The target is a glutaredoxin-like protein from Pucciniales: MSLGSTKAILINNLRPNLTLFTAPHCTLCNVFRTELLKLKDSSTYPYNQFQLSYYNIRDSSLEDHKLYRRAYQYDIPVLHLDGKELMRHRLDIKLLTQRLREWHQLAAKDTLGQSLYDSE

The starting design is an 84-residue minibinder: DEDEEEEREREDILIIENYVENLLRVRRDNRNGEEDPEDVREDIRRILRNFIYFLENSDSSFGSSSFFRRAFRMFKIVARRILQ

Predicted complex (target, then binder):
Amino acid sequence: MSLGSTKAILINNLRPNLTLFTAPHCTLCNVFRTELLKLKDSSTYPYNQFQLSYYNIRDSSLEDHKLYRRAYQYDIPVLHLDGKELMRHRLDIKLLTQRLREWHQLAAKDTLGQSLYDSE
Amino acid sequence: DEDEEEEREREDILIIENYVENLLRVRRDNRNGEEDPEDVREDIRRILRNFIYFLENSDSSFGSSSFFRRAFRMFKIVARRILQ
């Protein structure tokens, strides 16, 4: 087995994926986004290595729009990590930092485990 | 520091404004009568319950001003009447 195949699998999950559920004219969403970007700019590797996407719950062209509008229309902002809800309304830096640390620890163990099996 | 406390208070005010705006939005969103009336009432109840919970569990921002304490107490009375 080539090491390239192991690296390719790990590379497909190189960064935590954060999704911020928002809407136009949401001042609290803007505050949350600003604090999140400030955290990214002030953090060191690997805690600043997340991908941030936005989901506009007022955009009816998006996949699962009815689900997310019904669930979140009076509860935005909502933040997901890798598709799972993590927090709402106010950024909890301690919780986010802990979850990012756990994410990167798991990614590091997965890489180490593959190297041990490939001890040629 | 006093600057960090003021920033916390400003953020709390934004959260309060967001709850109030959501109540206004429920009315605007349902002006056409397309939603189930029971769903609309439950949305209002949920917003008010969450708002009261936030106000009761907000730690020091509103306790530091007698004006906000009085306004907060009056709002809780009105909100509880609506929830009945």

The target's site has two main patches. Helical T27, L28, V31 and E35 lie near H89 and R90, while loop residues Y74 and D75 lie near R58 and R70. Edits always refer to the binder. Every structure and outcome here is computed, with nothing measured in a lab.

## Trial 1: E11N+I15M

In the binder's first helix, E11 forms a salt bridge with target R90 but sits near target E35. I15 touches target L28 and R90. Which way does E11N+I15M move predicted binding?

Prediction: Upward, giving a new baseline. N11 hydrogen-bonds to target R90, and M15 adds contact with target H89. Relieved charge repulsion may help, though neither edit is isolated.

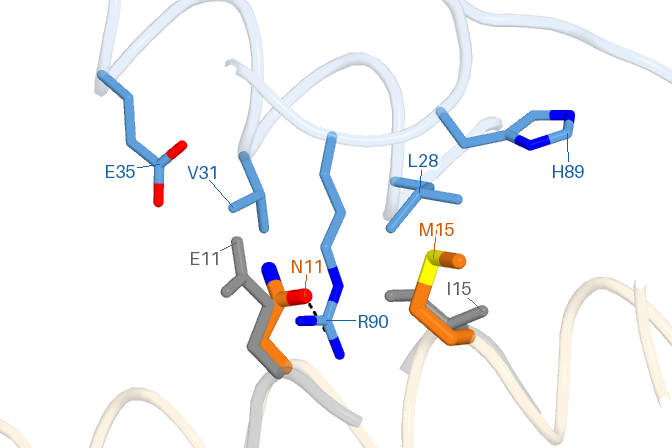
E11N+I15M, old side chains gray and new ones orange, with target L28, E35, H89 and R90 in blue. The close-ups each come from a single predicted structure, whose polar contacts are dashed; the text follows the consensus of the predictions, so the two can differ.

## Trial 2: L14I+I47L

Binder L14 rests against target T27, and I47, in the second helix, against target Y74. Is L14I+I47L enhancing, neutral or detrimental for modelled affinity?

Prediction: Enhancing, and both edits stay. I14 reaches target T27, L28 and V31, while L47 only grazes target Y74. Binder N11 gains a hydrogen bond to target E35. Broader hydrophobic packing may explain the gain.

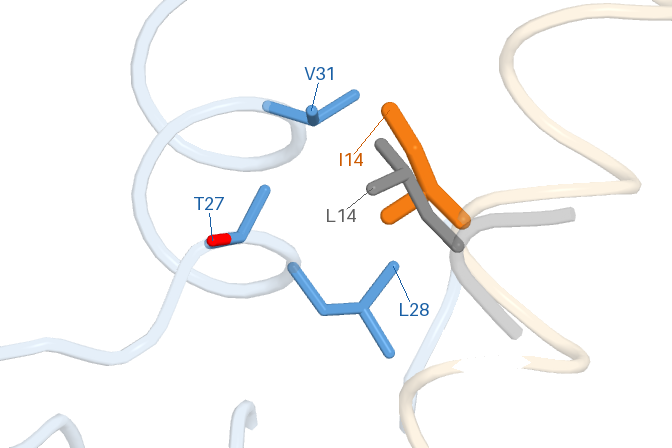
L14I with target T27, L28 and V31.

## Trial 3: I14T+V26L

Binder I14 covers target T27, L28 and V31, and V26, further along the first helix, meets target Y74. Does I14T+V26L push predicted affinity up or down?

Prediction: Down, sharply. L26 still meets target Y74, but T14 keeps only target L28. Polar threonine probably suits this greasy patch poorly.

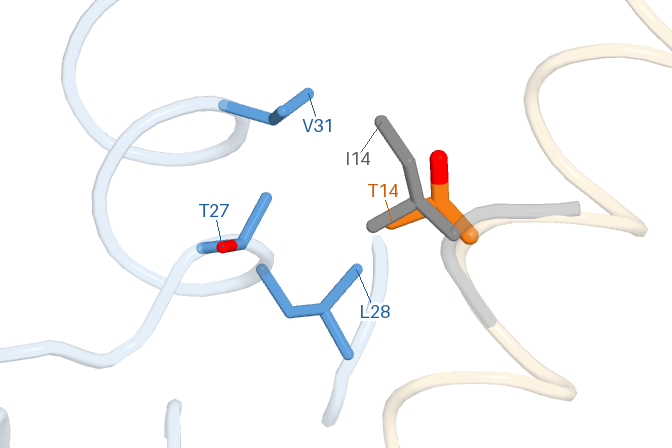
I14T with target T27, L28 and V31.

## Trial 4: N11K+R25Y

Binder N11 hydrogen-bonds to target E35 and R90. First-helix R25 lies against target Y74, near the target's positive R58. Where does N11K+R25Y take modelled binding?

Prediction: Far downward. The binder cannot be placed reliably, so no contacts explain the loss.

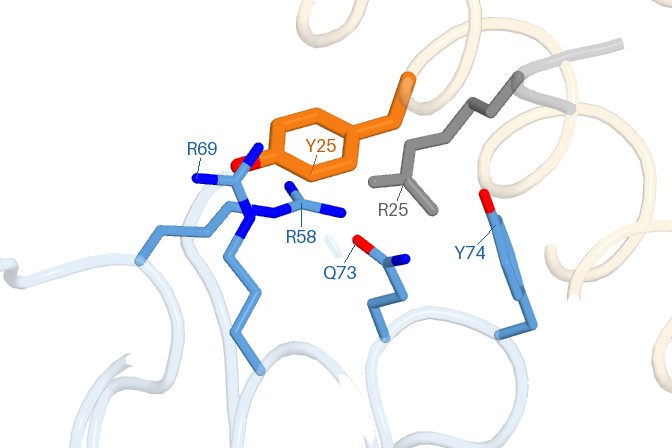
R25Y with target R58, R69, Q73 and Y74.

## Trial 5: N22S+R25L

Binder N22 and R25 both touch target Y74, and N22 hydrogen-bonds to its backbone. How would you classify the predicted effect of N22S+R25L?

Prediction: Strongly detrimental, with no dependable bound structure. Serine may be too small to pack against the tyrosine.

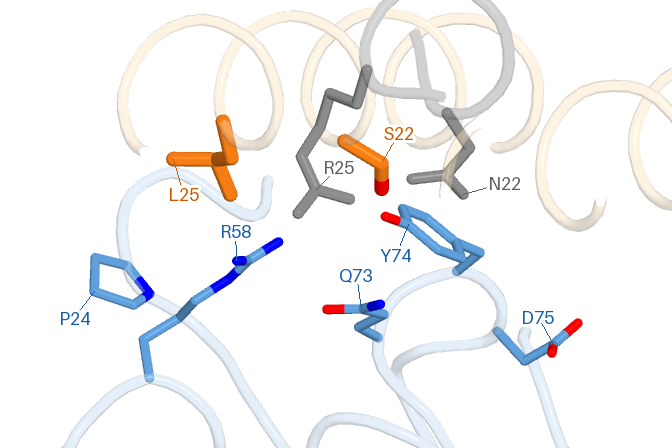
N22S+R25L with target R58, Y74 and D75.

## Trial 6: N11I+E35V

Binder N11 hydrogen-bonds to target E35 and R90, and the binder's own E35, in a loop, to target Q73. Does N11I+E35V raise or lower expected affinity?

Prediction: It rises, and this becomes the baseline. I11 settles against target V31 and R90, while V35 just brushes target Y74. Nonpolar packing may outweigh the lost hydrogen bonds, for which water competes.

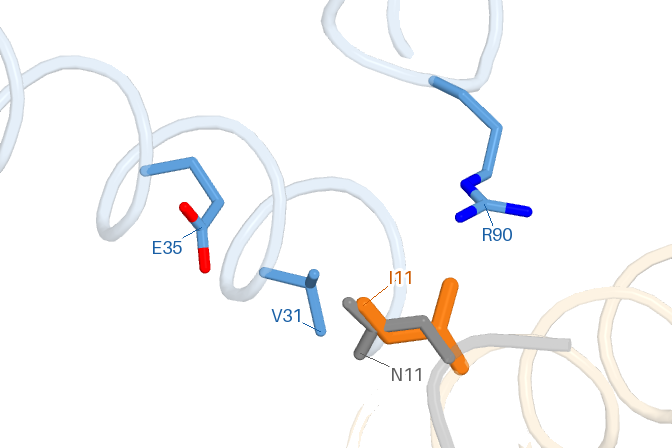
N11I with target V31, E35 and R90.

## Trial 7: I14V+R46M

Binder I14 touches target T27 and L28. Second-helix R46 forms a salt bridge with target D75, close to target R70 and R88. In which direction does I14V+R46M shift predicted binding?

Prediction: Steeply downward, leaving the binder's placement uncertain. Uncharged methionine cannot keep the salt bridge, a plausible cost, though the smaller valine may contribute.

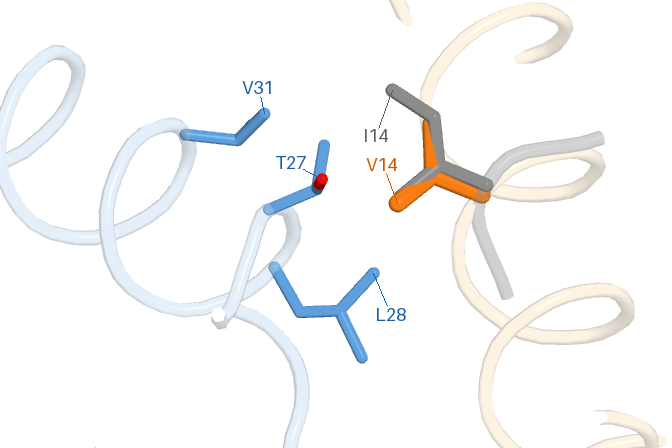
I14V with target T27, L28 and V31.

## Trial 8: D39Q+L47Y

In the binder's second helix, D39 pairs with target R70, and L47 skims target Y74. Does D39Q+L47Y enhance, preserve or harm modelled affinity?

Prediction: It harms it greatly, and no convincing complex emerges. Losing the charge pair could be responsible, as could crowding by tyrosine.

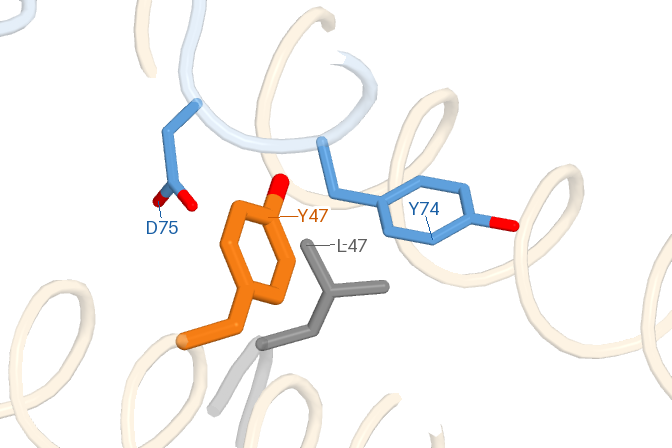
L47Y with target Y74 and D75.

## Trial 9: R25Y+L47K

Binder R25 leans on target Y74, which L47 hardly reaches. Does R25Y+L47K send predicted affinity up or down?

Prediction: Far down, without a trustworthy bound arrangement. R25Y also features in trial 4, which casts suspicion on it, but it is not tested alone.

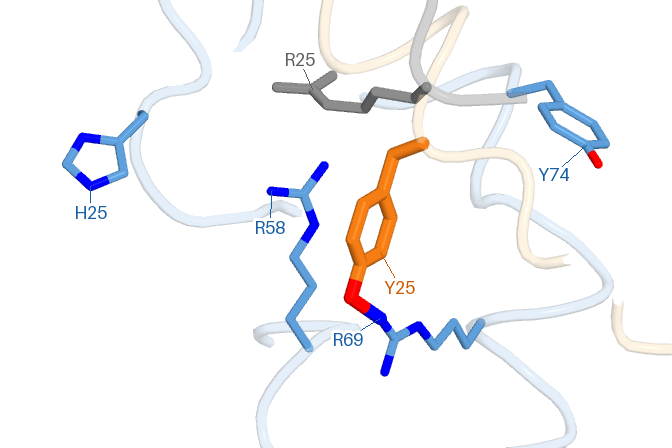
R25Y with target H25, R58, R69 and Y74.

## Trial 10: I14F+M15E

Binder I14 contacts target T27 and L28, and M15 contacts target L28, H89 and R90. Which way does modelled binding go with I14F+M15E?

Prediction: Downward, by a lot. The bound position is unresolved, but a bulky ring and a new charge may both fit poorly around target L28.

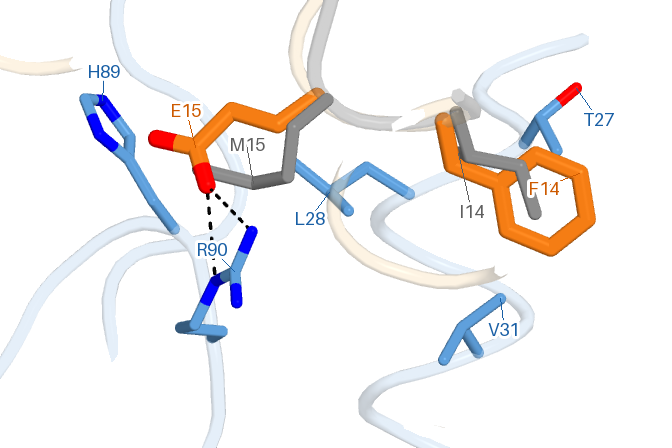
I14F+M15E with target T27, L28, H89 and R90.

## Trial 11: M15A+R46P

Binder M15 spans target L28, H89 and R90, while R46 pairs with target D75. Is M15A+R46P helpful, neutral or harmful for expected affinity?

Prediction: Very harmful. A15 retains only target L28, and P46 makes no lasting contact. Lost packing and the missing salt bridge probably matter, and proline may also disrupt the helix.

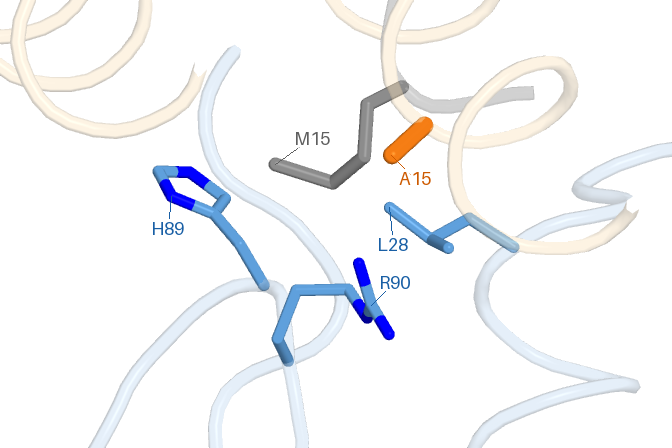
M15A with target L28, H89 and R90.

## Trial 12: I14V+D43S

Binder I14 sits on target T27 and L28. Second-helix D43 forms a salt bridge with target R70 and touches target Y74. Does I14V+D43S push computed affinity up or down?

Prediction: Down. V14 keeps its neighbours and adds target V31, while S43 touches target Y74 but loses the salt bridge. That lost pairing seems the likelier cause.

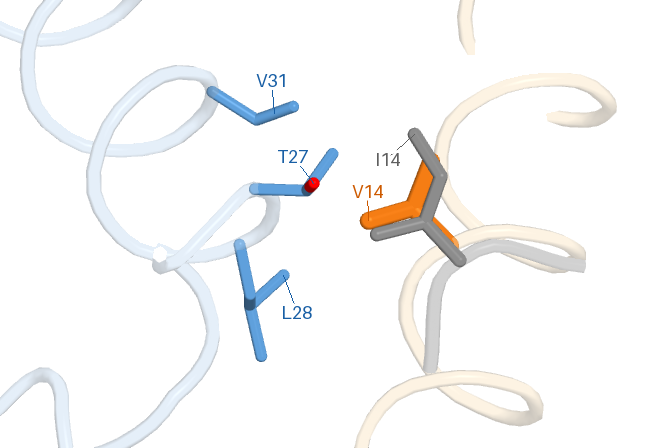
I14V with target T27, L28 and V31.

## Trial 13: M15I+I77R

Binder M15 touches target L28, H89 and R90, while I77, in the fourth helix, has no consistent target contact. Where does M15I+I77R take predicted binding?

Prediction: Upward, and both edits join the baseline. The restored I15 touches target L28 and R90, and R77 finds no regular partner on the target. These contacts do not explain the gain.

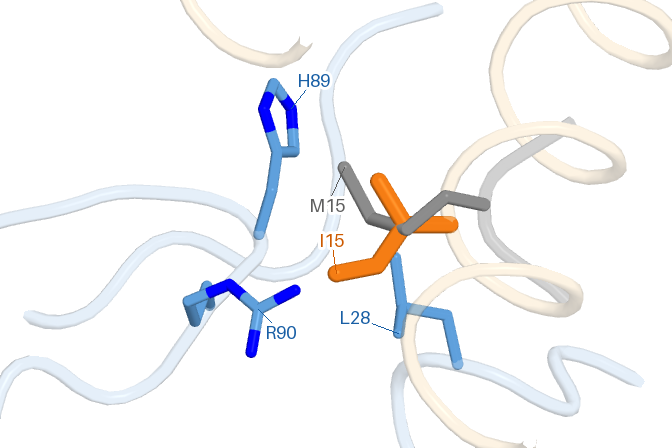
M15I with target L28, H89 and R90.

## Trial 14: I14Y+D39W

Binder I14 meets target T27 and L28, and D39 pairs with target R70. How would you classify the effect of I14Y+D39W on modelled affinity?

Prediction: Severely detrimental, with no reliable placement. The large rings may crowd the interface, and tryptophan cannot replace the salt bridge.

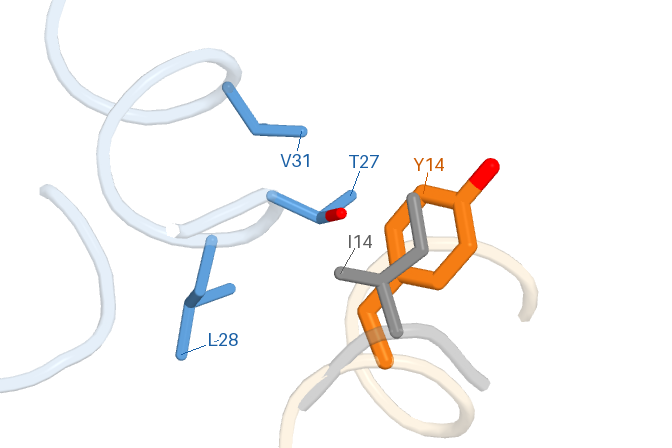
I14Y with target T27, L28 and V31.

## Trial 15: N22M+R25L

Binder N22 hydrogen-bonds to the backbone of target Y74, and both N22 and R25 rest against that residue. Does N22M+R25L move expected affinity up or down?

Prediction: Neither direction, it seems, so the baseline stays. M22 and L25 both touch target Y74, without the hydrogen bond. R25L is tolerated here, which points to serine as the trouble in trial 5, although the baseline has since changed.

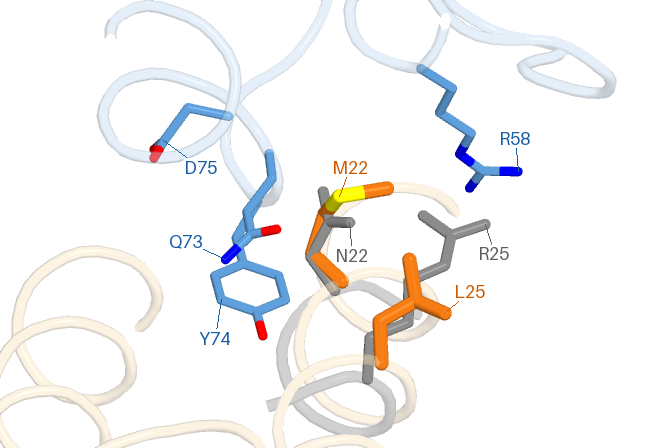
N22M+R25L with target R58, Q73, Y74 and D75.

## Trial 16: I15Y+L47Y

Binder I15 lies against target L28 and R90, while L47 grazes target Y74. In which direction does I15Y+L47Y shift modelled binding?

Prediction: Sharply downward. No clear complex forms, perhaps because one or both positions lack room for tyrosine.

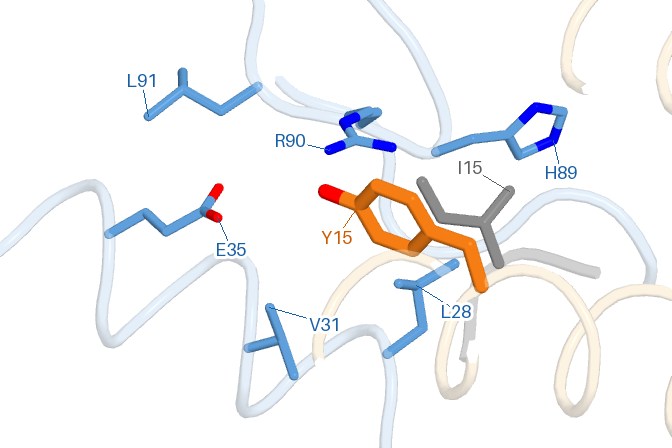
I15Y with target L28, V31, H89 and R90.

## Trial 17: V26I+D43R

Binder V26 and D43 touch target Y74, and D43 pairs with target R70. Is V26I+D43R enhancing, neutral or detrimental for predicted affinity?

Prediction: Highly detrimental. Both new residues still touch target Y74. R43 hydrogen-bonds to the backbone of target R70 but brings positive charges together, so repulsion probably replaces attraction.

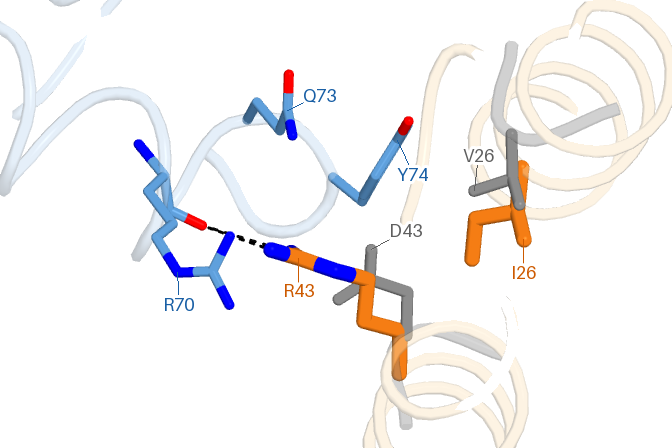
V26I+D43R with target R70, Q73 and Y74.

## What the target wants

The best design comes from trial 13. It carries E11I+L14I+E35V+I47L+I77R and is predicted to bind far better than the start, with a confidently modelled interface.

Its sequence is: DEDEEEERERIDIIIIENYVENLLRVRRDNRNGEVDPEDVREDIRRLLRNFIYFLENSDSSFGSSSFFRRAFRMFKRVARRILQ

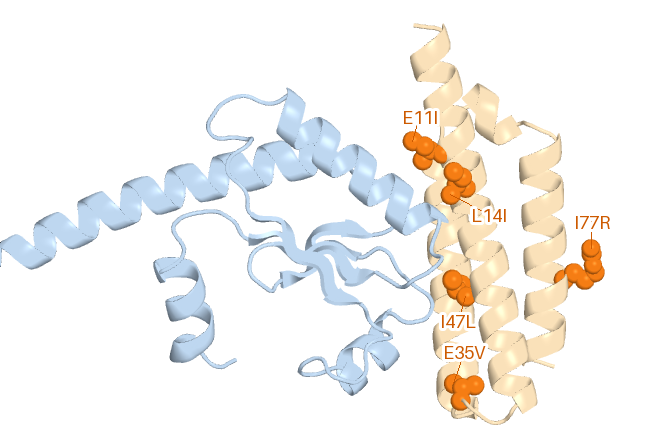
The final complex, target pale blue and binder pale orange, with side chains that differ from the start as orange spheres.

Because the edits come in pairs, preferences at single positions are inferences. The predictions favor medium-sized hydrophobic side chains at binder positions 11, 14 and 15, all isoleucine here, over target T27, L28 and V31. Alongside them, binder D12 pairs with target R90, and binder Y19 hydrogen-bonds to target H89.

At the other patch, binder N22, R25, V26 and D29 surround target Y74, with methionine at 22 and leucine at 25 tolerated together. The second helix does best with complementary charges: acidic residues at 39 and 43 for target R70, and arginine at 46 for target D75.

The predictions disfavor designs that remove or reverse those charges, put aromatic rings at binder positions 14, 15, 25 or 47, place polar side chains at 14 or 15, or shrink 15 or 22 to a very small residue.